Tuning a nanobody against an ABM domain-containing protein

The target is a bacterial ABM domain-containing protein: MAYVLAVNWTAKEGHEAEIHEILRILGDASRQEPGVITYTTHVDPDNPREFFIYEKYHDVGGLEAHQETAHFKQYVLEKAIPLLKARVRRTFVDF

The starting binder is this nanobody, numbered sequentially along its chain: QVQLQESGGGLVQAGGSLRLSCAASGNTFSLKLMGWYRQAPGKEREFVAAIRGSGSSNYADSVKGRFTISRDNAKNTVYLQMNSLKPEDTAVYYCASDISTYWGQGTQVTVSS

This is the structural model for those sequences.
């Protein structure tokens, strides 16, 4: 059962360019993971602080492995979190 | 439904210590990524510490070496051990899960000089 995440990131004011670059690097690394089907990054064309990430995993084990990677620790937990105003995630499964 | 309840805040002298607790309930996956944030009066909420399901952790530069995040998975509880407290650590401390998706109500920490 494929596991789908819809994730919204809001960058702190003045940090939108750095968050954009973090997501480019994170996206490149995440797409190389064997458990990841899709990892695409998006920015709101009218609000450069608002980002949307669509993530799809083969199963919940793929998602759990993603969160334990070195690039997740480095780019999400260490780099991005201090620069984010908000990050909200919703989870779905395919049918 | 994720529910987070902080405890352990209070008044402490500079140089002292406090241990915050966050009792958590909800689906297992939503509780894999836990963390602490804080908000001082008139300031934006800021990241303090995070812990992954594996126990691997990361910290804001301002608290590295003084604060330790830990978890007890059997109790679904996350802790923040705060040592060498400074007046600038005064804030409402919030437990959060799934990075910043779910929030507790906060617990006040006041560090007097």
């Amino acid at each position: 059962m494929a596991y789908v995440l819809a994730v919204n990131w809001t960058a702190k004011e003045g940090h939108e360019a750095e968050i954009h670059e973090i997501l480019r690097i994170l996206g490149d690394a995440s797409r190389q993971e064997p458990g990841v089907i899709t990892y695409t990054t998006h920015v709101d064309p009218d609000n450069p602080r608002e980002f949307f990430i669509y993530e799809k995993y083969h199963d919940v084990g793929g998602l759990e492995a993603h969160q334990e990677t070195a690039h997740f620790k480095q780019y999400v937990l260490e780099k991005a979190i201090p620069l984010l105003k908000a990050r909200v995630r919703r989870t779905f499964v395919d049918f | 439904q994720v529910q987070l309840q902080e405890s352990g805040g209070g008044l402490v002298q500079a140089g002292g210590s406090l241990r915050l607790s966050c009792a958590a309930s909800g689906n297992t996956f939503s509780l894999k990524l836990m963390g602490w944030y804080r908000q001082a009066p008139g300031k934006e909420r800021e990241f303090v510490a995070a812990i992954r399901g594996s126990g691997s952790s990361n910290y804001a530069d301002s608290v590295k070496g003084r604060f330790t995040i830990s978890r007890d998975n059997a109790k679904n509880t996350v802790y923040l051990q705060m040592n060498s407290l400074k007046p600038e650590d005064t804030a409402v401390y919030y437990c959060a899960s799934d990075i910043s998706t779910y929030w507790g109500q906060g617990t006040q920490v006041t560090v007097s000089s």

Every structure and binding change here is a computed prediction, and none has been measured.

Round 1. Is the binder predicted to bind better with N58R + D98Q?

Result: No, far worse, and the starting design remains the incumbent. Binder N58, in CDR2, lay against target L77 and E78, while D98, in CDR3, formed salt bridges with target R87 and R89. The variant has no reliable modelled pose. Removing a negative charge beside these arginines is a plausible cost, but either substitution could be responsible.

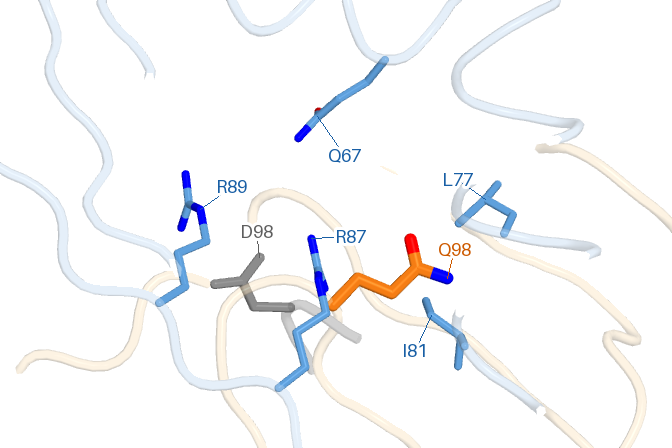
D98Q, with the old side chain in gray, the new one in orange, and target residues including R87 and R89 in blue. The close-ups each come from a single predicted structure, whose polar contacts are dashed; the text goes by what most predictions agree on, which may be fewer bonds.

Round 2. Would S56Y + S100N be expected to help or hurt the interaction?

Result: Help, and this becomes the incumbent. In CDR2, S56 only grazed target K73, whereas the larger tyrosine rests against target E68. In CDR3, position 100 trades a hydrogen bond to the target's R87 backbone for contact with I81. The pose shifts: binder framework residues Y37 and F47 engage target L77, while binder F29 leaves target L63, E64 and Q67. The gain may come from either substitution or from the new seating they produce together.

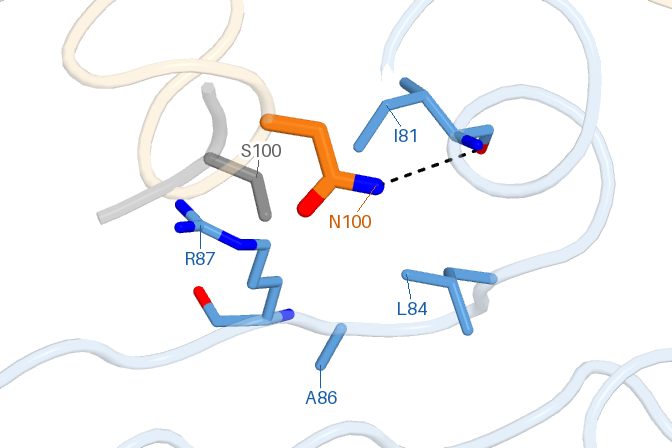
S100N, shown with target I81, L84, A86 and R87.

Round 3. With N58Q + N100S, is the binder predicted to become less sticky toward the target?

Result: No, stickier, and the new incumbent carries S56Y + N58Q, with serine restored at 100. Binder N58 had been touching target K73; glutamine, one carbon longer, hydrogen-bonds to the backbone of target Q67. Position 100 touches target I81 either way. The new hydrogen bond is an appealing explanation, though the pairing leaves it unproven.

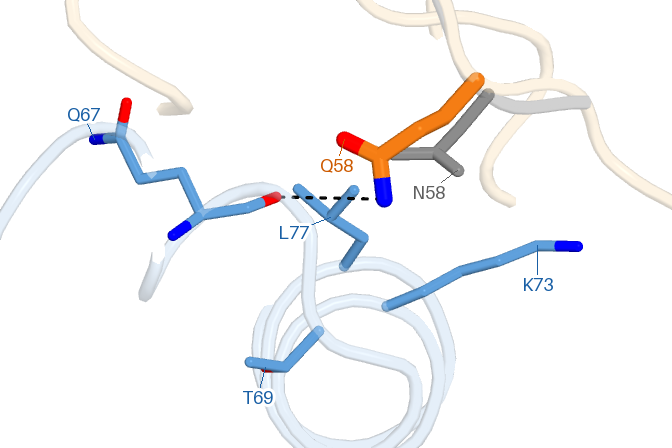
N58Q, shown with target Q67, T69, K73 and L77.

Round 4. Relative to the incumbent, would K32R + I99L be expected to raise or lower binding?

Result: Lower it sharply, so the incumbent stays. Binder K32, in CDR1, had no stable target contact. I99, in CDR3, nestled against target L77 and I81 and made a backbone hydrogen bond to R87. Both swaps look conservative, yet no trustworthy pose emerges, leaving no new contacts to interpret.

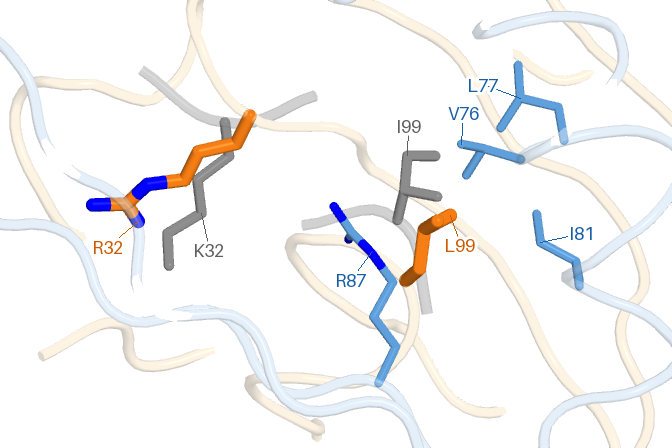
I99L + K32R, shown with target V76, L77, I81 and R87.

Round 5. True or false: Y59D + T101R is predicted to favor binding.

Result: False; it disfavors binding and is dropped. Binder position 59, in CDR2, keeps its backbone hydrogen bond to target K73. At 101, in CDR3, threonine bonded to the target's R87 backbone, while arginine bonds to that of R89. Bringing positive charge toward an arginine-rich strand may be unfavorable, as may losing the aromatic ring at 59.

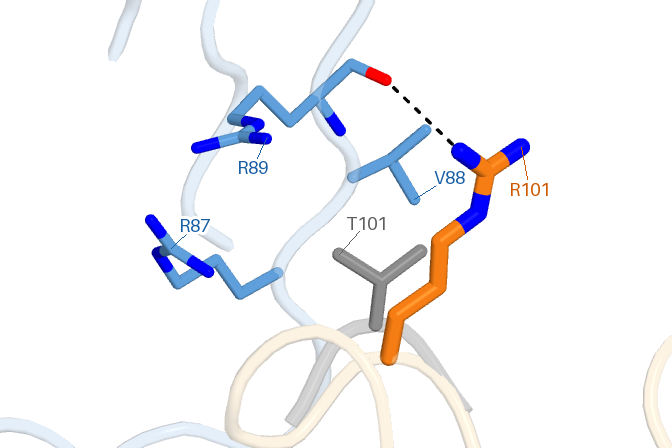
T101R, shown with target R87, V88 and R89.

Round 6. Does K32R alone give better predicted binding?

Result: No, far worse, and K32 stays. Neither lysine nor arginine at this binder position holds a steady contact with the target, so the contacts do not explain the loss. This substitution could by itself account for round 4, even though it preserves the charge.

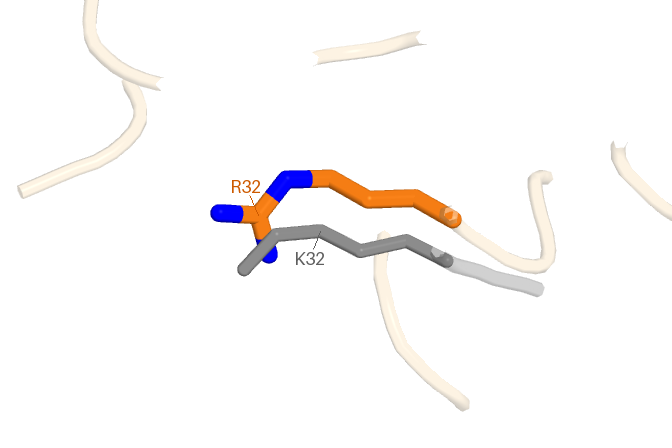
K32R, with no target residue near enough to be drawn.

Round 7. Would I99L alone help or hurt the modelled interaction?

Result: Hurt, so I99 stays. Leucine keeps target L77 and touches F72 and R87, but loses isoleucine's contact with I81 and the backbone hydrogen bond to R87. Binder Y37 gains target P82 without rescuing the design. Isoleucine branches closer to the backbone than leucine does, and that shape may suit this hydrophobic patch better.

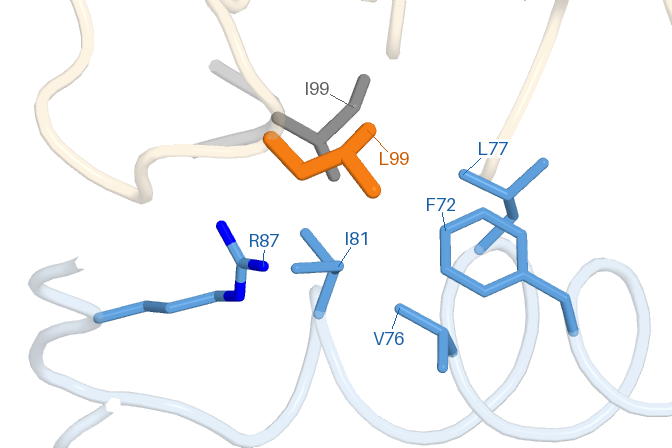
I99L, shown with target F72, V76, L77, I81 and R87.

Round 8. With R52K + Y56W, is the binder expected to lose grip on the target?

Result: Yes, a great deal, and the incumbent holds. Binder R52, in CDR2, formed salt bridges with target E64 and E68. Lysine keeps only the E68 bridge and sits near the like charge of target K73, while tryptophan at 56 leaves E68 for L77 and E78. The pose shifts, pulling binder Y37 and F47 off target L77. Arginine's broad charged tip may span the glutamates in a way lysine cannot, though the bulkier ring could also be to blame.

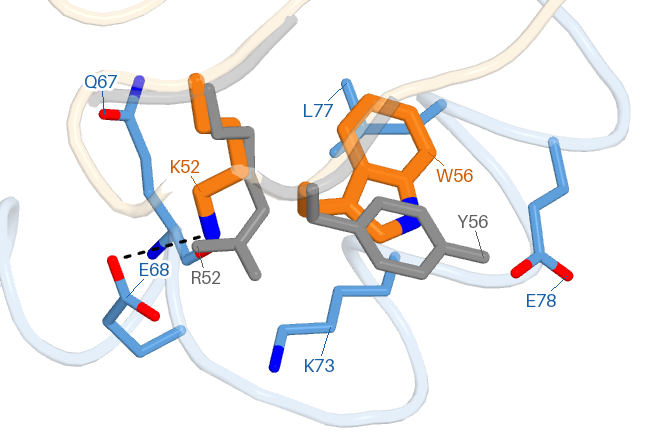
R52K + Y56W, with the old binder laid onto the new pose, near target Q67, E68, K73, L77 and E78.

Round 9. Is Y56I + I99L likely to raise or lower predicted binding?

Result: Lower it, and neither is kept. Isoleucine at binder position 56 still touches target E68, as tyrosine did. L99 lies against target F72, L77 and I81 but again lacks the backbone hydrogen bond to R87. Since I99L already loses ground alone, this says little about Y56I.

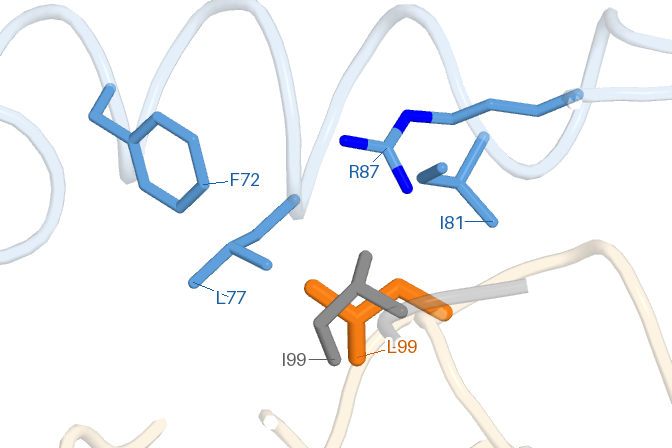
I99L, shown with target F72, L77, I81 and R87.

Round 10. True or false: Y59E + D98N is expected to strengthen binding.

Result: False; it weakens binding, and the incumbent stays. The backbone hydrogen bonds survive, from binder 59 to target K73 and from binder 98 to target R87. But asparagine, nearly aspartate's shape without its charge, loses the salt bridge and side-chain contact with target R89. That suggests the charge matters, although an acid replacing Y59 also featured in the loss in round 5.

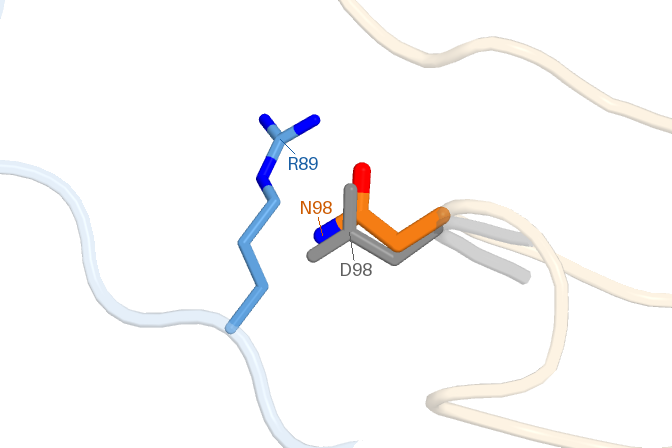
D98N, shown with target R89.

Round 11. Does the modelled binder bind better with D98W + T101S?

Result: No, far worse, and both are discarded. Tryptophan at 98 abandons target R87 and R89 for L77 and I81, while binder I99 and S100 lose their contact with I81. S101 touches target A86 and hydrogen-bonds to the R87 backbone. The large ring seems to sacrifice a salt bridge only to compete for a patch its neighbors already covered, though its effect is not isolated.

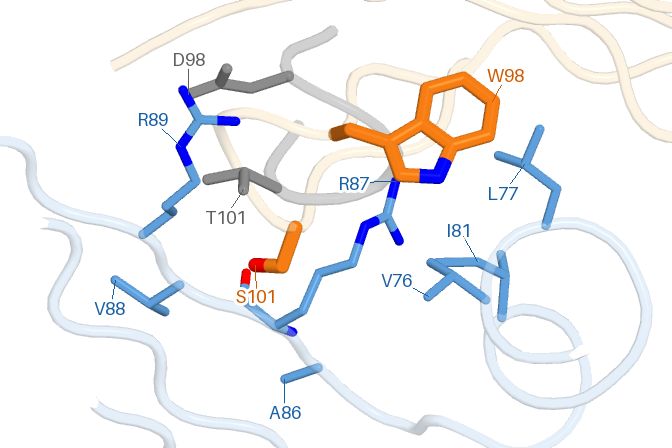
D98W + T101S, shown with target residues including L77, I81, A86, R87 and R89.

Round 12. Would R52I + Y56N be predicted to help or hurt?

Result: Hurt, leaving the incumbent in place. Isoleucine cannot form binder R52's salt bridges with target E64 and E68, and instead meets K73 and L77. Asparagine at 56 also moves from target E68 to K73. The pose shifts, and binder Y37 and F47 again let go of target L77. Together, R52 and Y56 appear to help hold the binder in position.

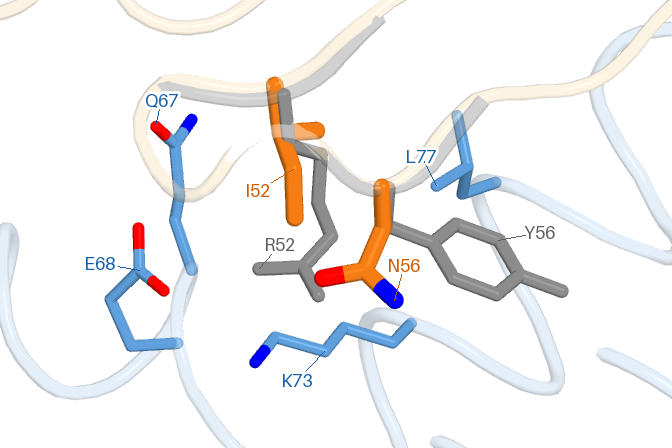
R52I + Y56N, with the old binder laid onto the new pose, near target Q67, E68, K73 and L77.

Round 13. With R52G + Y56L, does the binder become less sticky in the prediction?

Result: Yes, much less, so neither is carried forward. Glycine at 52 has no side chain to offer the target's glutamates and only brushes L77. Leucine at 56 contacts target K73 instead of E68. The binder adopts a different pose, plausibly because both positions have lost their hold on E68.

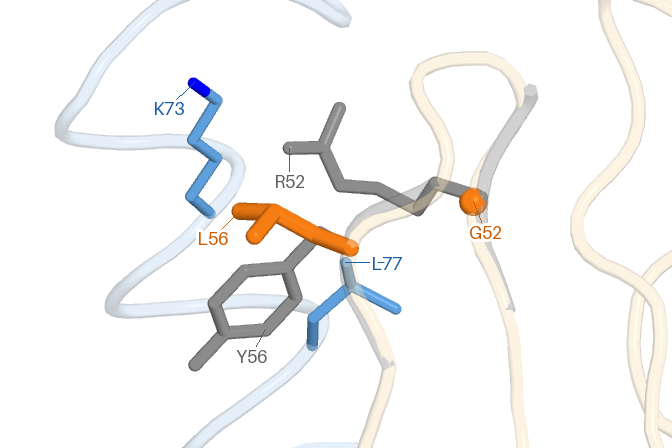
R52G + Y56L, with the old binder laid onto the new pose, near target K73 and L77.

Round 14. Relative to the incumbent, would L33I + R52F be expected to raise or lower binding?

Result: Lower it greatly, and the incumbent stands. Binder L33, in CDR1, touched target Q67 and F72; isoleucine keeps only Q67. Phenylalanine at 52 leans on target Q67, E68 and F72 but makes no salt bridges. Y56 is retained this time, which adds to the suspicion that losing R52 is costly, although L33I may contribute.

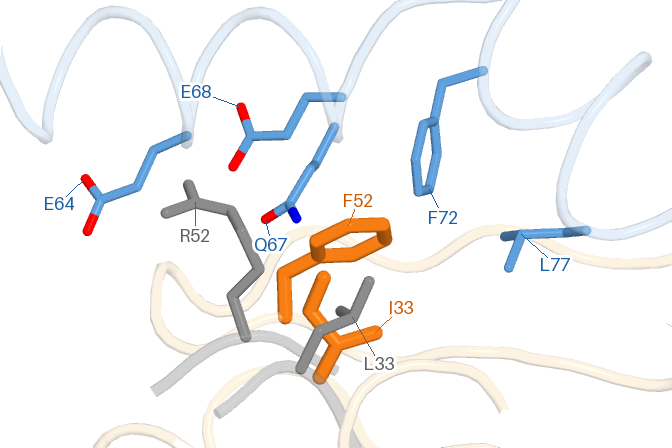
L33I + R52F, shown with target E64, Q67, E68, F72 and L77.

Round 15. True or false: S54G is predicted to favor binding.

Result: False; it strongly disfavors binding, and S54 stays. This CDR2 position has no lasting target contact before or after. Yet the pose shifts, with binder Y37 losing target L77 and I81, and binder R52 moving against L77. Glycine may loosen the loop that presents R52 and Y56, an indirect effect that the contacts cannot confirm.

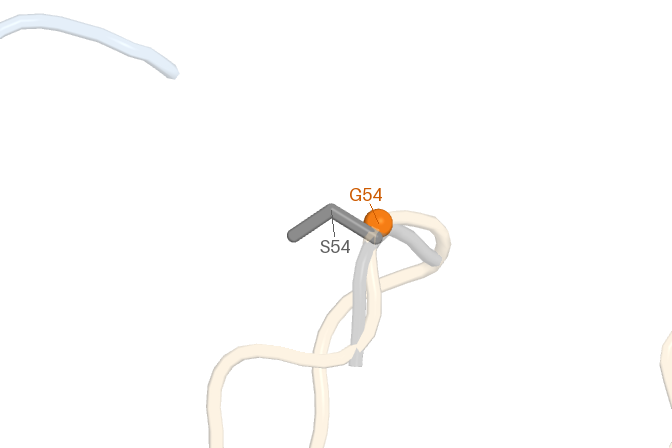
S54G, with the old binder laid onto the new pose and no target residue near enough to be drawn.

Round 16. Is binding predicted to be better with R52H + Q58M?

Result: No, far worse, and the incumbent is unchanged. Histidine, shorter than arginine and mostly neutral, hydrogen-bonds to the target's Q67 backbone but bridges neither E64 nor E68. Methionine at 58 gives up glutamine's bond to that backbone and settles against target L77, E78 and P82. The pose shifts, and binder Y37 and F47 lose L77. A new salt bridge from binder K32 to target E68 evidently does not make up the difference.

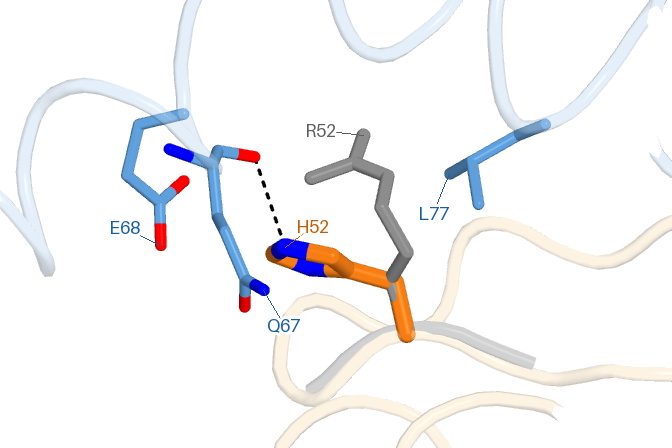
R52H, with the old binder laid onto the new pose, near target Q67, E68 and L77.

Round 17. Would S100G help or hurt the predicted interaction?

Result: Help, and it joins the incumbent. Binder S100 rested against target I81, whereas glycine only skims I81 and R87. Elsewhere, binder F29, in CDR1, gains contact with target Y3, L63 and R89. Removing the side chain may let CDR3 settle more comfortably. The F29 contacts are unlikely to be the whole explanation, since some also appeared in losing variants.

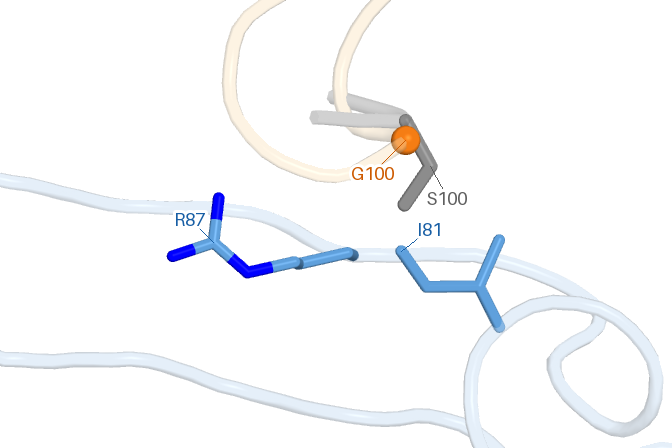
S100G, shown with target I81 and R87.

The best design overall carries S56Y + N58Q + S100G. It has a confidently modelled interface and is predicted to bind far better than the start: QVQLQESGGGLVQAGGSLRLSCAASGNTFSLKLMGWYRQAPGKEREFVAAIRGSGYSQYADSVKGRFTISRDNAKNTVYLQMNSLKPEDTAVYYCASDIGTYWGQGTQVTVSS

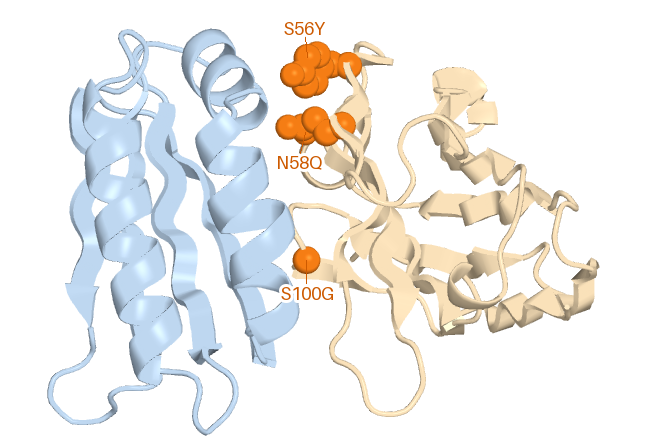
The whole final complex, with the target in pale blue, the binder in pale orange and the side chains that differ from the start as orange spheres.

What does this target want from a binder? The predictions favor complementary charges on either side of a hydrophobic patch. Binder position 52 is best served by arginine, facing target E64 and E68, and position 98 by aspartate, facing target R87 and R89. Every replacement at either position fares worse, though always alongside a second substitution.

For the patch formed by target F72, L77 and I81, the predictions favor isoleucine over leucine at binder position 99, with L33 and the framework aromatics Y37, F47 and W103 around it. Binder F29 covers target Y3, L63 and R89. Glycine is preferred to serine at 100. Tyrosine at 56, which touches and hydrogen-bonds to target E68, and glutamine at 58 both arrive in favorable pairs, so their individual worth is less certain, and Q58's bond to target Q67 is absent from the final model.

The predictions argue most directly against K32R, S54G and I99L, each unfavorable alone, and more tentatively against an acid at binder position 59 or arginine at 101. They also discourage changes that shift the pose and pull binder Y37 and F47 away from target L77. As K32 and S54 show, a binder residue need not touch the target to be worth keeping.